# Tuning a minibinder against a plant dioxygenase

The surface this binder covered was built largely from the target's β-strands, with aromatic and aliphatic side chains, scattered charges and backbone edges available for hydrogen bonding. The target was 1,2-dihydroxy-3-keto-5-methylthiopentene dioxygenase from a flowering plant, and the 64-residue minibinder met it with two strands, several helices and their connecting loops.

Target sequence: MPGKLANFEEKLKNFFTEHMHADEETRYSLEGGGYFDVRDKDDKWLRIWIKEGDIIVLPAGIYHRFTLDAANHVKLMKLFLGEPVWTVHNRPQEDHPVWQEYVKSLTDDNAGGLVGAPWTSPLLANDKKKDWPIQ

Starting binder: QPKKNFIQIKLPPNPKDSKVIQRLLKVFKELGLTPVEGMTLIPRLTPEEVKKNFPGINSEIETL

All structures and binding effects here were computed rather than measured, so read them as predictions.

## Round 1: Pro13→Leu/Asp17→Lys

Both substitutions fell in one binder loop, where Pro13 rested on target Leu46 and Asp17 grazed target Glu24, Gly112 and Gly113. Introduced into the binder, the pair improved predicted affinity and was carried forward.

The binder shifted: Leu13 met target Pro59 and made a backbone hydrogen bond to target Ser121, while Lys17 formed a salt bridge with target Asp109. Either substitution could have supplied the gain.

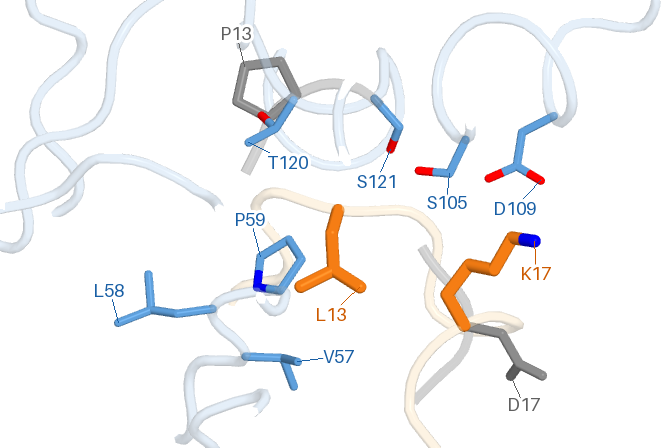
Pro13→Leu/Asp17→Lys near target Pro59, Asp109 and Ser121, with the old binder overlaid on the new pose, old side chains gray, new ones orange and target residues blue. Dashes in these pictures mark polar contacts in a single prediction; the discussion ignores those that don't recur across predictions.

## Round 2: Pro12→Phe

In the same loop, binder Pro12 lay against target Ile48. If tested, Pro12→Phe would be expected to come out about level with the best design so far.

Phenylalanine kept the same partner, so its larger ring apparently added little. Proline stayed.

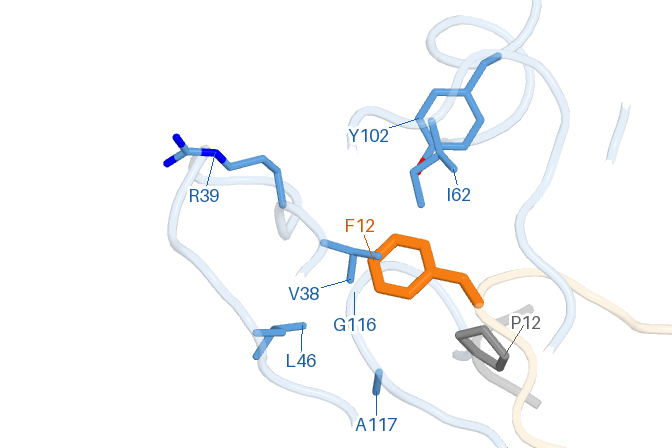
Pro12→Phe near target Leu46, Ile62 and Tyr102.

## Round 3: Pro12→His/Ile57→Tyr

Binder Pro12 touched target Ile48, while Ile57, in another binder loop, touched target Leu79. In the Pro12→His/Ile57→Tyr variant, the modelled hold on the target was weaker.

The pose moved, with His12 reaching target Glu24 and Val57, and Tyr57 reaching target Phe80 and Leu81. Binder Val20 lost its contacts with target Leu79 and Phe80, which may have outweighed the gains. Neither substitution could be blamed alone.

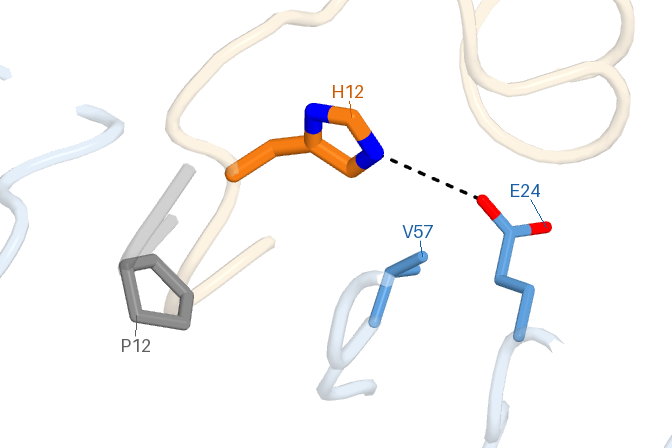
Pro12→His beside target Glu24 and Val57, with the old binder overlaid on the new pose.

## Round 4: Ile21→Gln

Ile21, in the binder's first helix, sat against target Val57. In comparison to the best design so far, the binder carrying Ile21→Gln showed a large loss of predicted affinity.

No reliable bound arrangement emerged. A polar amide probably made a poor replacement for a hydrocarbon facing valine, whose side chain offers no hydrogen bonds.

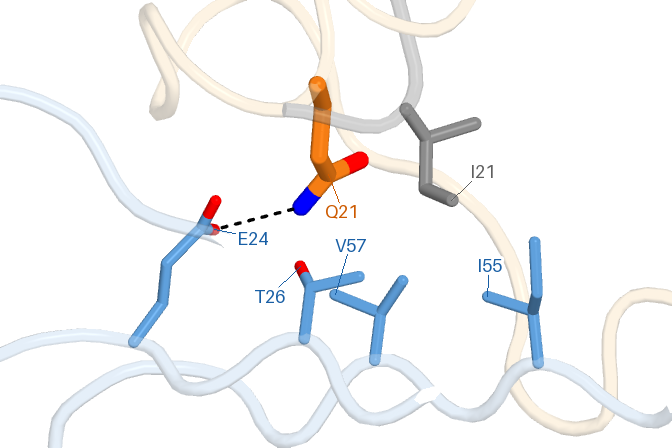
Ile21→Gln near target Thr26, Ile55 and Val57.

## Round 5: Lys10→Ile

On the binder's first strand, Lys10 formed a salt bridge with target Asp54, hydrogen-bonded to the backbone of target Trp49 and lay along target Ile48 and Ile56. What Lys10→Ile did, basically, was reduce predicted binding.

Backbone pairing with target Ile55 and Val57 survived, but the new side chain touched only Asp54. Isoleucine evidently lacked lysine's useful combination of a long nonpolar stem and a charged tip.

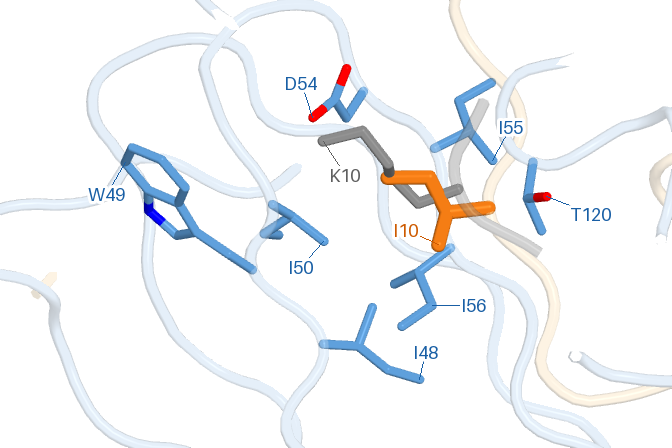
Lys10→Ile among target Ile48, Trp49, Asp54 and Ile56.

## Round 6: Lys19→Tyr

Lys19, in the binder's first helix, only brushed target Glu24 and Leu81. The binder bearing Lys19→Tyr was predicted to stick far worse than the best design so far.

Its placement became uncertain. Such light contacts did not explain the drop, although positive charge near Glu24 may have mattered.

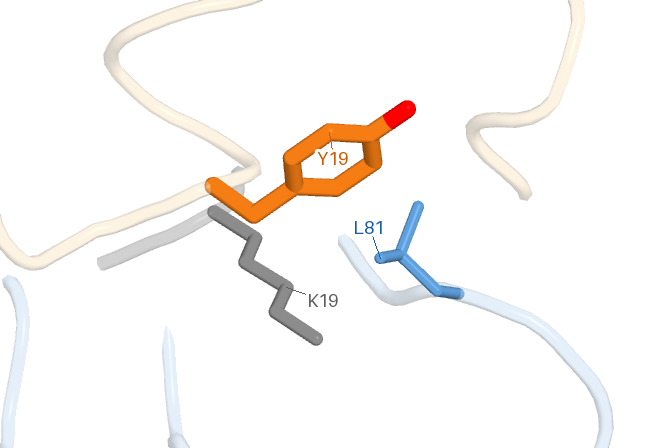
Lys19→Tyr beside target Leu81.

## Round 7: Thr63→Pro

Thr63, on the binder's second strand, made glancing contact with target Lys11, Val74 and Lys75. Introduced into the binder, Thr63→Pro severely compromised computed affinity.

No convincing complex formed. Proline lacks a backbone NH and restricts backbone angles, so it probably distorted the stretch where binder Glu62 and Leu64 paired with the target.

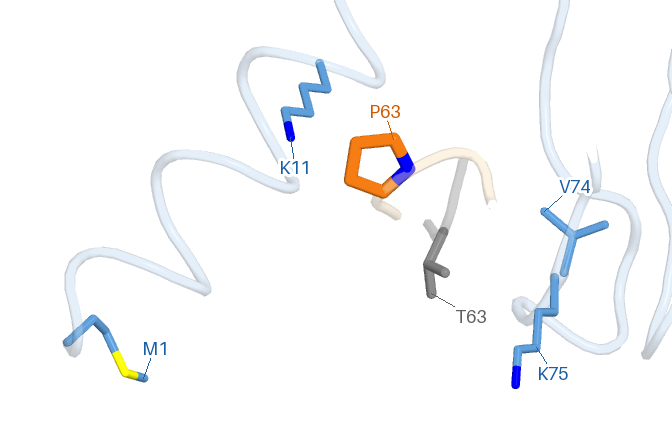
Thr63→Pro near target Lys11, Val74 and Lys75.

## Round 8: Asn14→Leu

The binder's loop residue Asn14 scarcely reached target Asp109. In a test, Asn14→Leu would be expected to fall behind the best design so far.

The binder moved, and leucine merely skimmed target Pro59, Ser105 and Ala111. It may have been left too exposed to benefit from being hydrophobic.

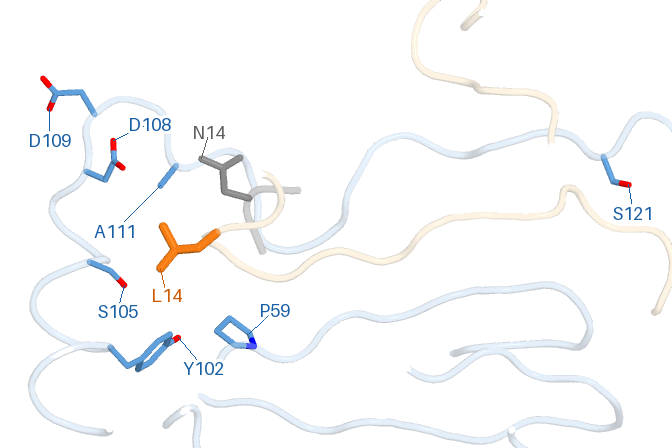
Asn14→Leu near target Pro59, Ser105, Asp109 and Ala111.

## Round 9: Leu45→Phe

Leu45, in a binder loop, leaned on target Tyr28 and hydrogen-bonded to it through the backbone. In the Leu45→Phe variant, the predicted hold was stronger, making this the best design so far.

Phe45 kept both interactions and also reached target Met77 and Leu79, suggesting that a broader ring covered this hydrophobic patch better. As the pose adjusted, binder Arg23 met target Leu81, and binder Arg44 moved its hydrogen bond from the backbone of target Leu30 to that of Glu52.

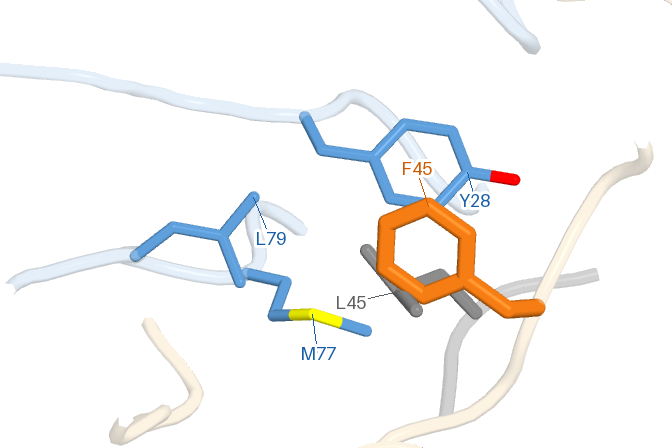
Leu45→Phe against target Tyr28, Met77 and Leu79.

## Round 10: Lys17→Leu/Lys19→His

By now, binder Lys17 only grazed target Glu24 and Ser105, while the backbone of binder Lys19 hydrogen-bonded to that same glutamate. Compared with the best design so far, the double variant showed a steep loss of predicted affinity.

It could not be placed with confidence. Removing positive charges near Glu24 was a plausible cause, echoing round 6, but the two effects were not separated.

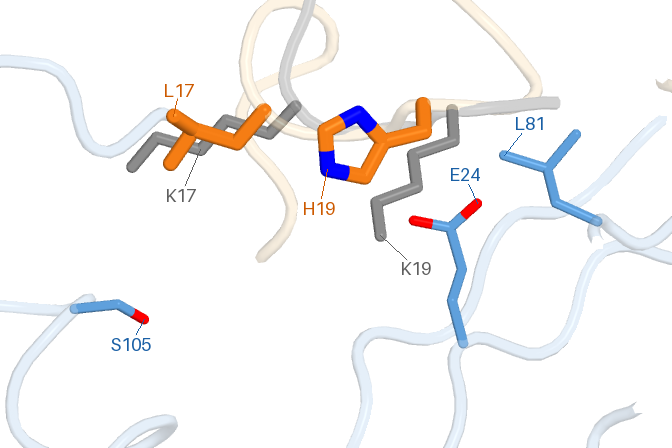
Lys17→Leu/Lys19→His near target Glu24, Leu81 and Ser105.

## Round 11: Pro15→Trp

Binder Pro15 sat in a loop with no lasting target contact. What Pro15→Trp did was lower modelled binding.

Tryptophan found no steady partner either, though binder Ile57 gained contact with target Leu81. The contacts left the loss unexplained; perhaps proline had helped shape the loop.

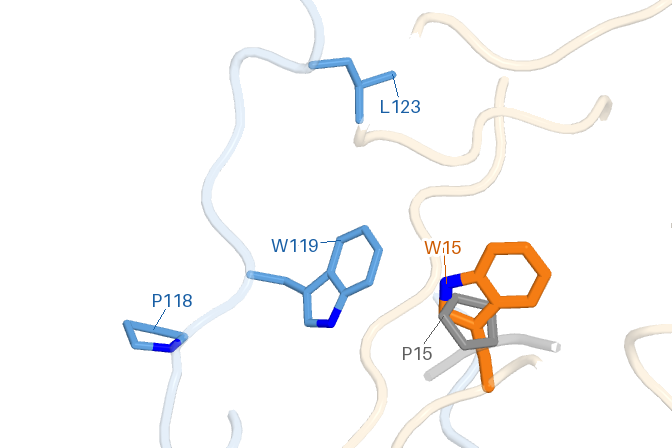
Pro15→Trp with target Pro118, Trp119 and Leu123.

## Round 12: Thr34→Tyr/Ile57→Asn

Of these two binder loop residues, Thr34 had no regular target partner, and Ile57 lightly touched target Leu79, Phe80 and Leu81. The binder bearing both substitutions was predicted to stick far worse than the best design so far.

No dependable pose was found. Asparagine may have suited that nonpolar neighbourhood poorly, though Tyr34 could also have contributed.

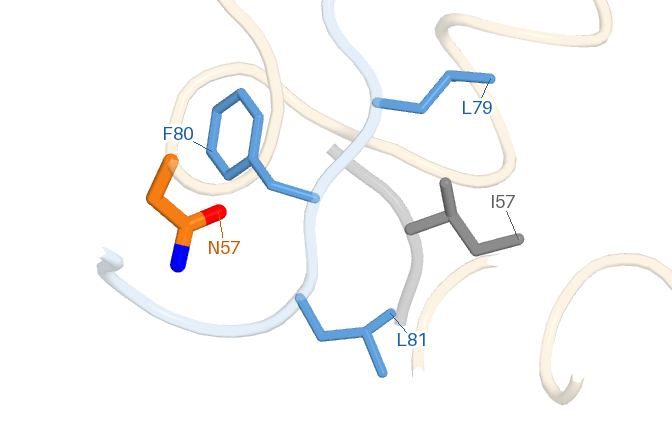
Ile57→Asn near target Leu79, Phe80 and Leu81, with the variant overlaid on the earlier pose.

## Round 13: Lys10→Tyr/Thr34→Glu

Binder Lys10 still engaged target Asp54, Trp49 and Ile48, while binder Thr34 had no consistent contact. Introduced together, the substitutions compromised predicted affinity.

Tyr10 lay against target Ile48, Ile50, Ile56 and Pro118, but lost the salt bridge and the Trp49 hydrogen bond. Glu34 found no partner, and binder Lys19 lost its bond to target Glu24. As in round 5, packing seemed unable to replace lysine's polar interactions, although Glu34 may have shared the blame.

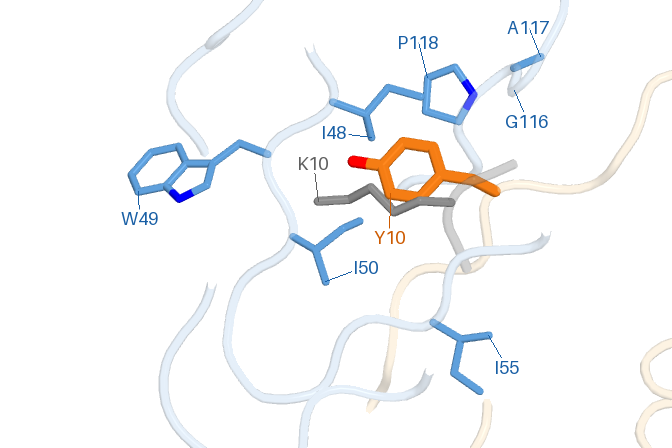
Lys10→Tyr among target Ile48, Trp49, Ile50 and Pro118.

## Round 14: Ile61→Pro

Ile61, on the binder's second strand, rested on target Lys75 and Met77. If tested, Ile61→Pro would be expected to finish far behind the best design so far.

The complex lost any trustworthy arrangement. As in round 7, proline likely disrupted strand pairing, here also removing a packing side chain.

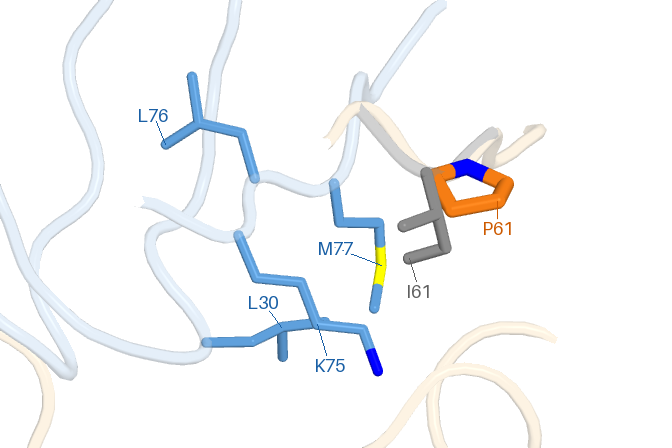
Ile61→Pro near target Lys75, Leu76 and Met77.

## Round 15: Pro43→Ser

Pro43, in the binder's second helix, made no sustained target contact. In the Pro43→Ser variant, the predicted hold was much stronger, and the substitution was kept.

The binder resettled with Ser43 against target Tyr28. Binder Met39 gained a backbone hydrogen bond to Tyr28 and packed against both it and target Ile55, while binder Arg44 gave up its interactions with target Glu52, including a salt bridge. Removing proline may have freed the helix to fit this surface more closely.

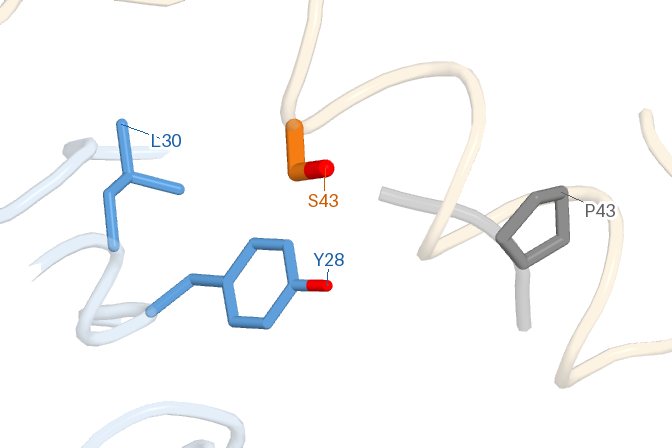
Pro43→Ser near target Tyr28 and Leu30, with the old binder overlaid on the new pose.

## Round 16: Leu24→Gln/Leu25→Phe

In the binder's first helix, Leu24 brushed target Leu79 and Leu25 brushed target Leu123. Relative to the best design so far, the binder carrying both substitutions showed a large loss of computed affinity.

Its position on the target was unresolved. These leucines may have supported the binder's own fold, since their slight target contacts hardly explained the result.

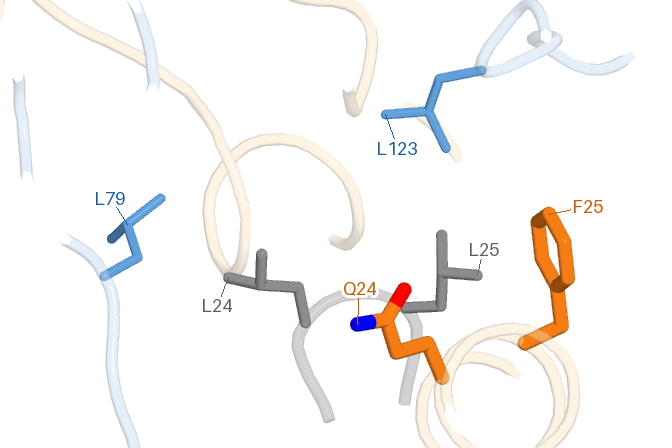
Leu24→Gln/Leu25→Phe near target Leu79 and Leu123, with the variant overlaid on the earlier pose.

## Round 17: Val36→Phe

Val36, in the binder's second helix, had no stable target partner. What Val36→Phe did, basically, was leave predicted binding as it was.

Phenylalanine also made no steady contact, suggesting that this position contributed little to the interface. Valine was retained.

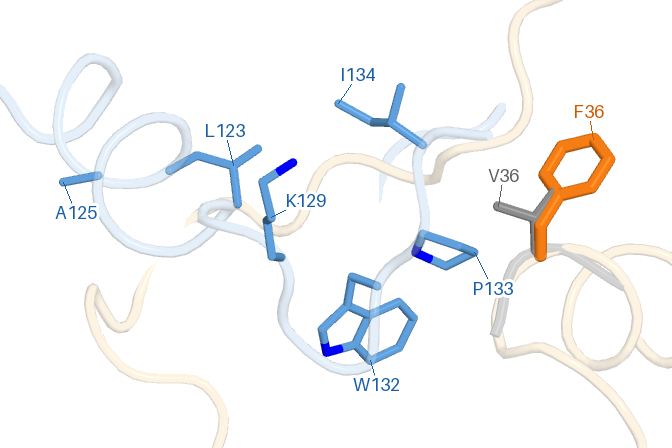
Val36→Phe with target Leu123, Ala125, Lys129 and Trp132.

## Round 18: Met39→Trp

Binder Met39, in the same helix, touched target Tyr28 and Ile55, with a backbone hydrogen bond to the tyrosine. The binder bearing Met39→Trp was predicted to stick about as well as the best design so far, and methionine stayed.

Tryptophan preserved those interactions and added target Leu79. However, binder Lys10 lost target Ile56 and binder Ser59 lost target Met77, possibly cancelling the benefit.

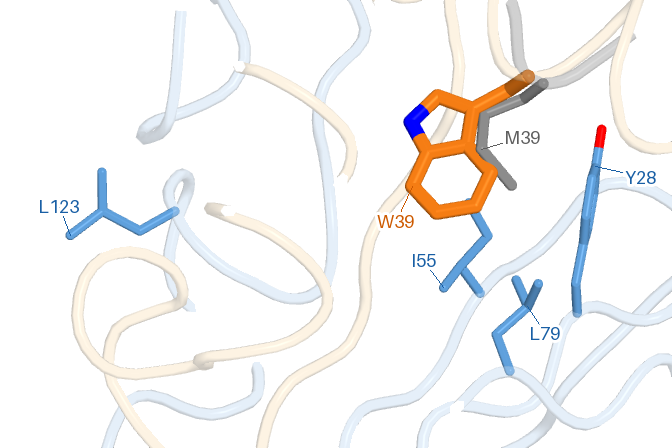
Met39→Trp near target Tyr28, Ile55 and Leu79.

## Round 19: Glu37→Val/Gly56→Ile

Glu37, in the binder's second helix, lacked a steady contact, while binder Gly56 skirted target Phe80, Leu81 and Gly82 from a loop. Introduced into the binder, the pair sharply reduced predicted affinity.

No credible pose remained. The loop may have needed glycine's flexibility, or β-branched valine may have unsettled the helix.

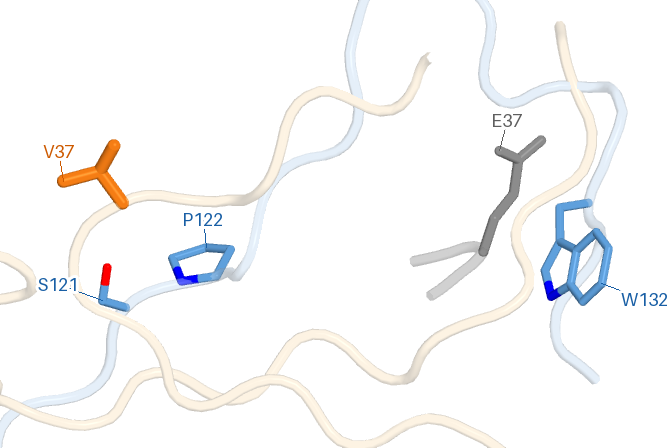
Glu37→Val with target Ser121, Pro122 and Trp132, the variant overlaid on the earlier pose.

## What this target wants from a binder

The overall best design came from round 15 and carried Pro13→Leu/Asp17→Lys/Pro43→Ser/Leu45→Phe. It was predicted to bind far better than the start, with a confidently modelled interface.

Final binder: QPKKNFIQIKLPLNPKKSKVIQRLLKVFKELGLTPVEGMTLISRFTPEEVKKNFPGINSEIETL

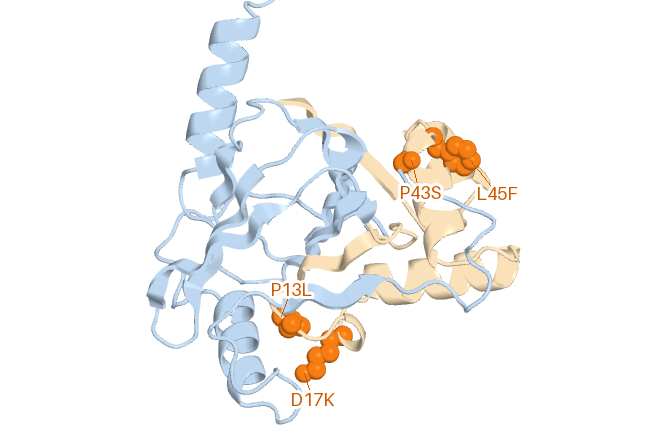
The whole final complex, with the target pale blue, the binder pale orange and side chains that differ from the start as orange spheres.

The predictions favored two binder strands paired with the target's backbone. Binder Gln8 and Lys10 paired along target Ile55 and Val57, while binder Asn58, Glu60, Glu62 and Leu64 paired with target Phe80, Lys78, Leu76 and Val74. Complementary charges accompanied both strands: binder Lys10 met target Asp54, and binder Glu62 met target Lys11 and Lys78.

Nonpolar side chains supplied much of the remaining interface. Binder Leu11 and Ile21 covered target Val57, binder Val20 met target Leu79 and Phe80, and binder Leu64 nestled among target Phe8, Phe15 and Leu68. Around target Tyr28, the models favored serine over proline at binder position 43 and accepted methionine or tryptophan at 39. Phenylalanine at 45 helped when introduced, although neither it nor binder Lys17 was among the final design's main contacts.

The predictions argued against proline in the second strand, glutamine at binder position 21, and replacing binder Lys10 or Lys19. They also favored caution at positions with little target contact, where substitutions produced both large losses and the largest gain.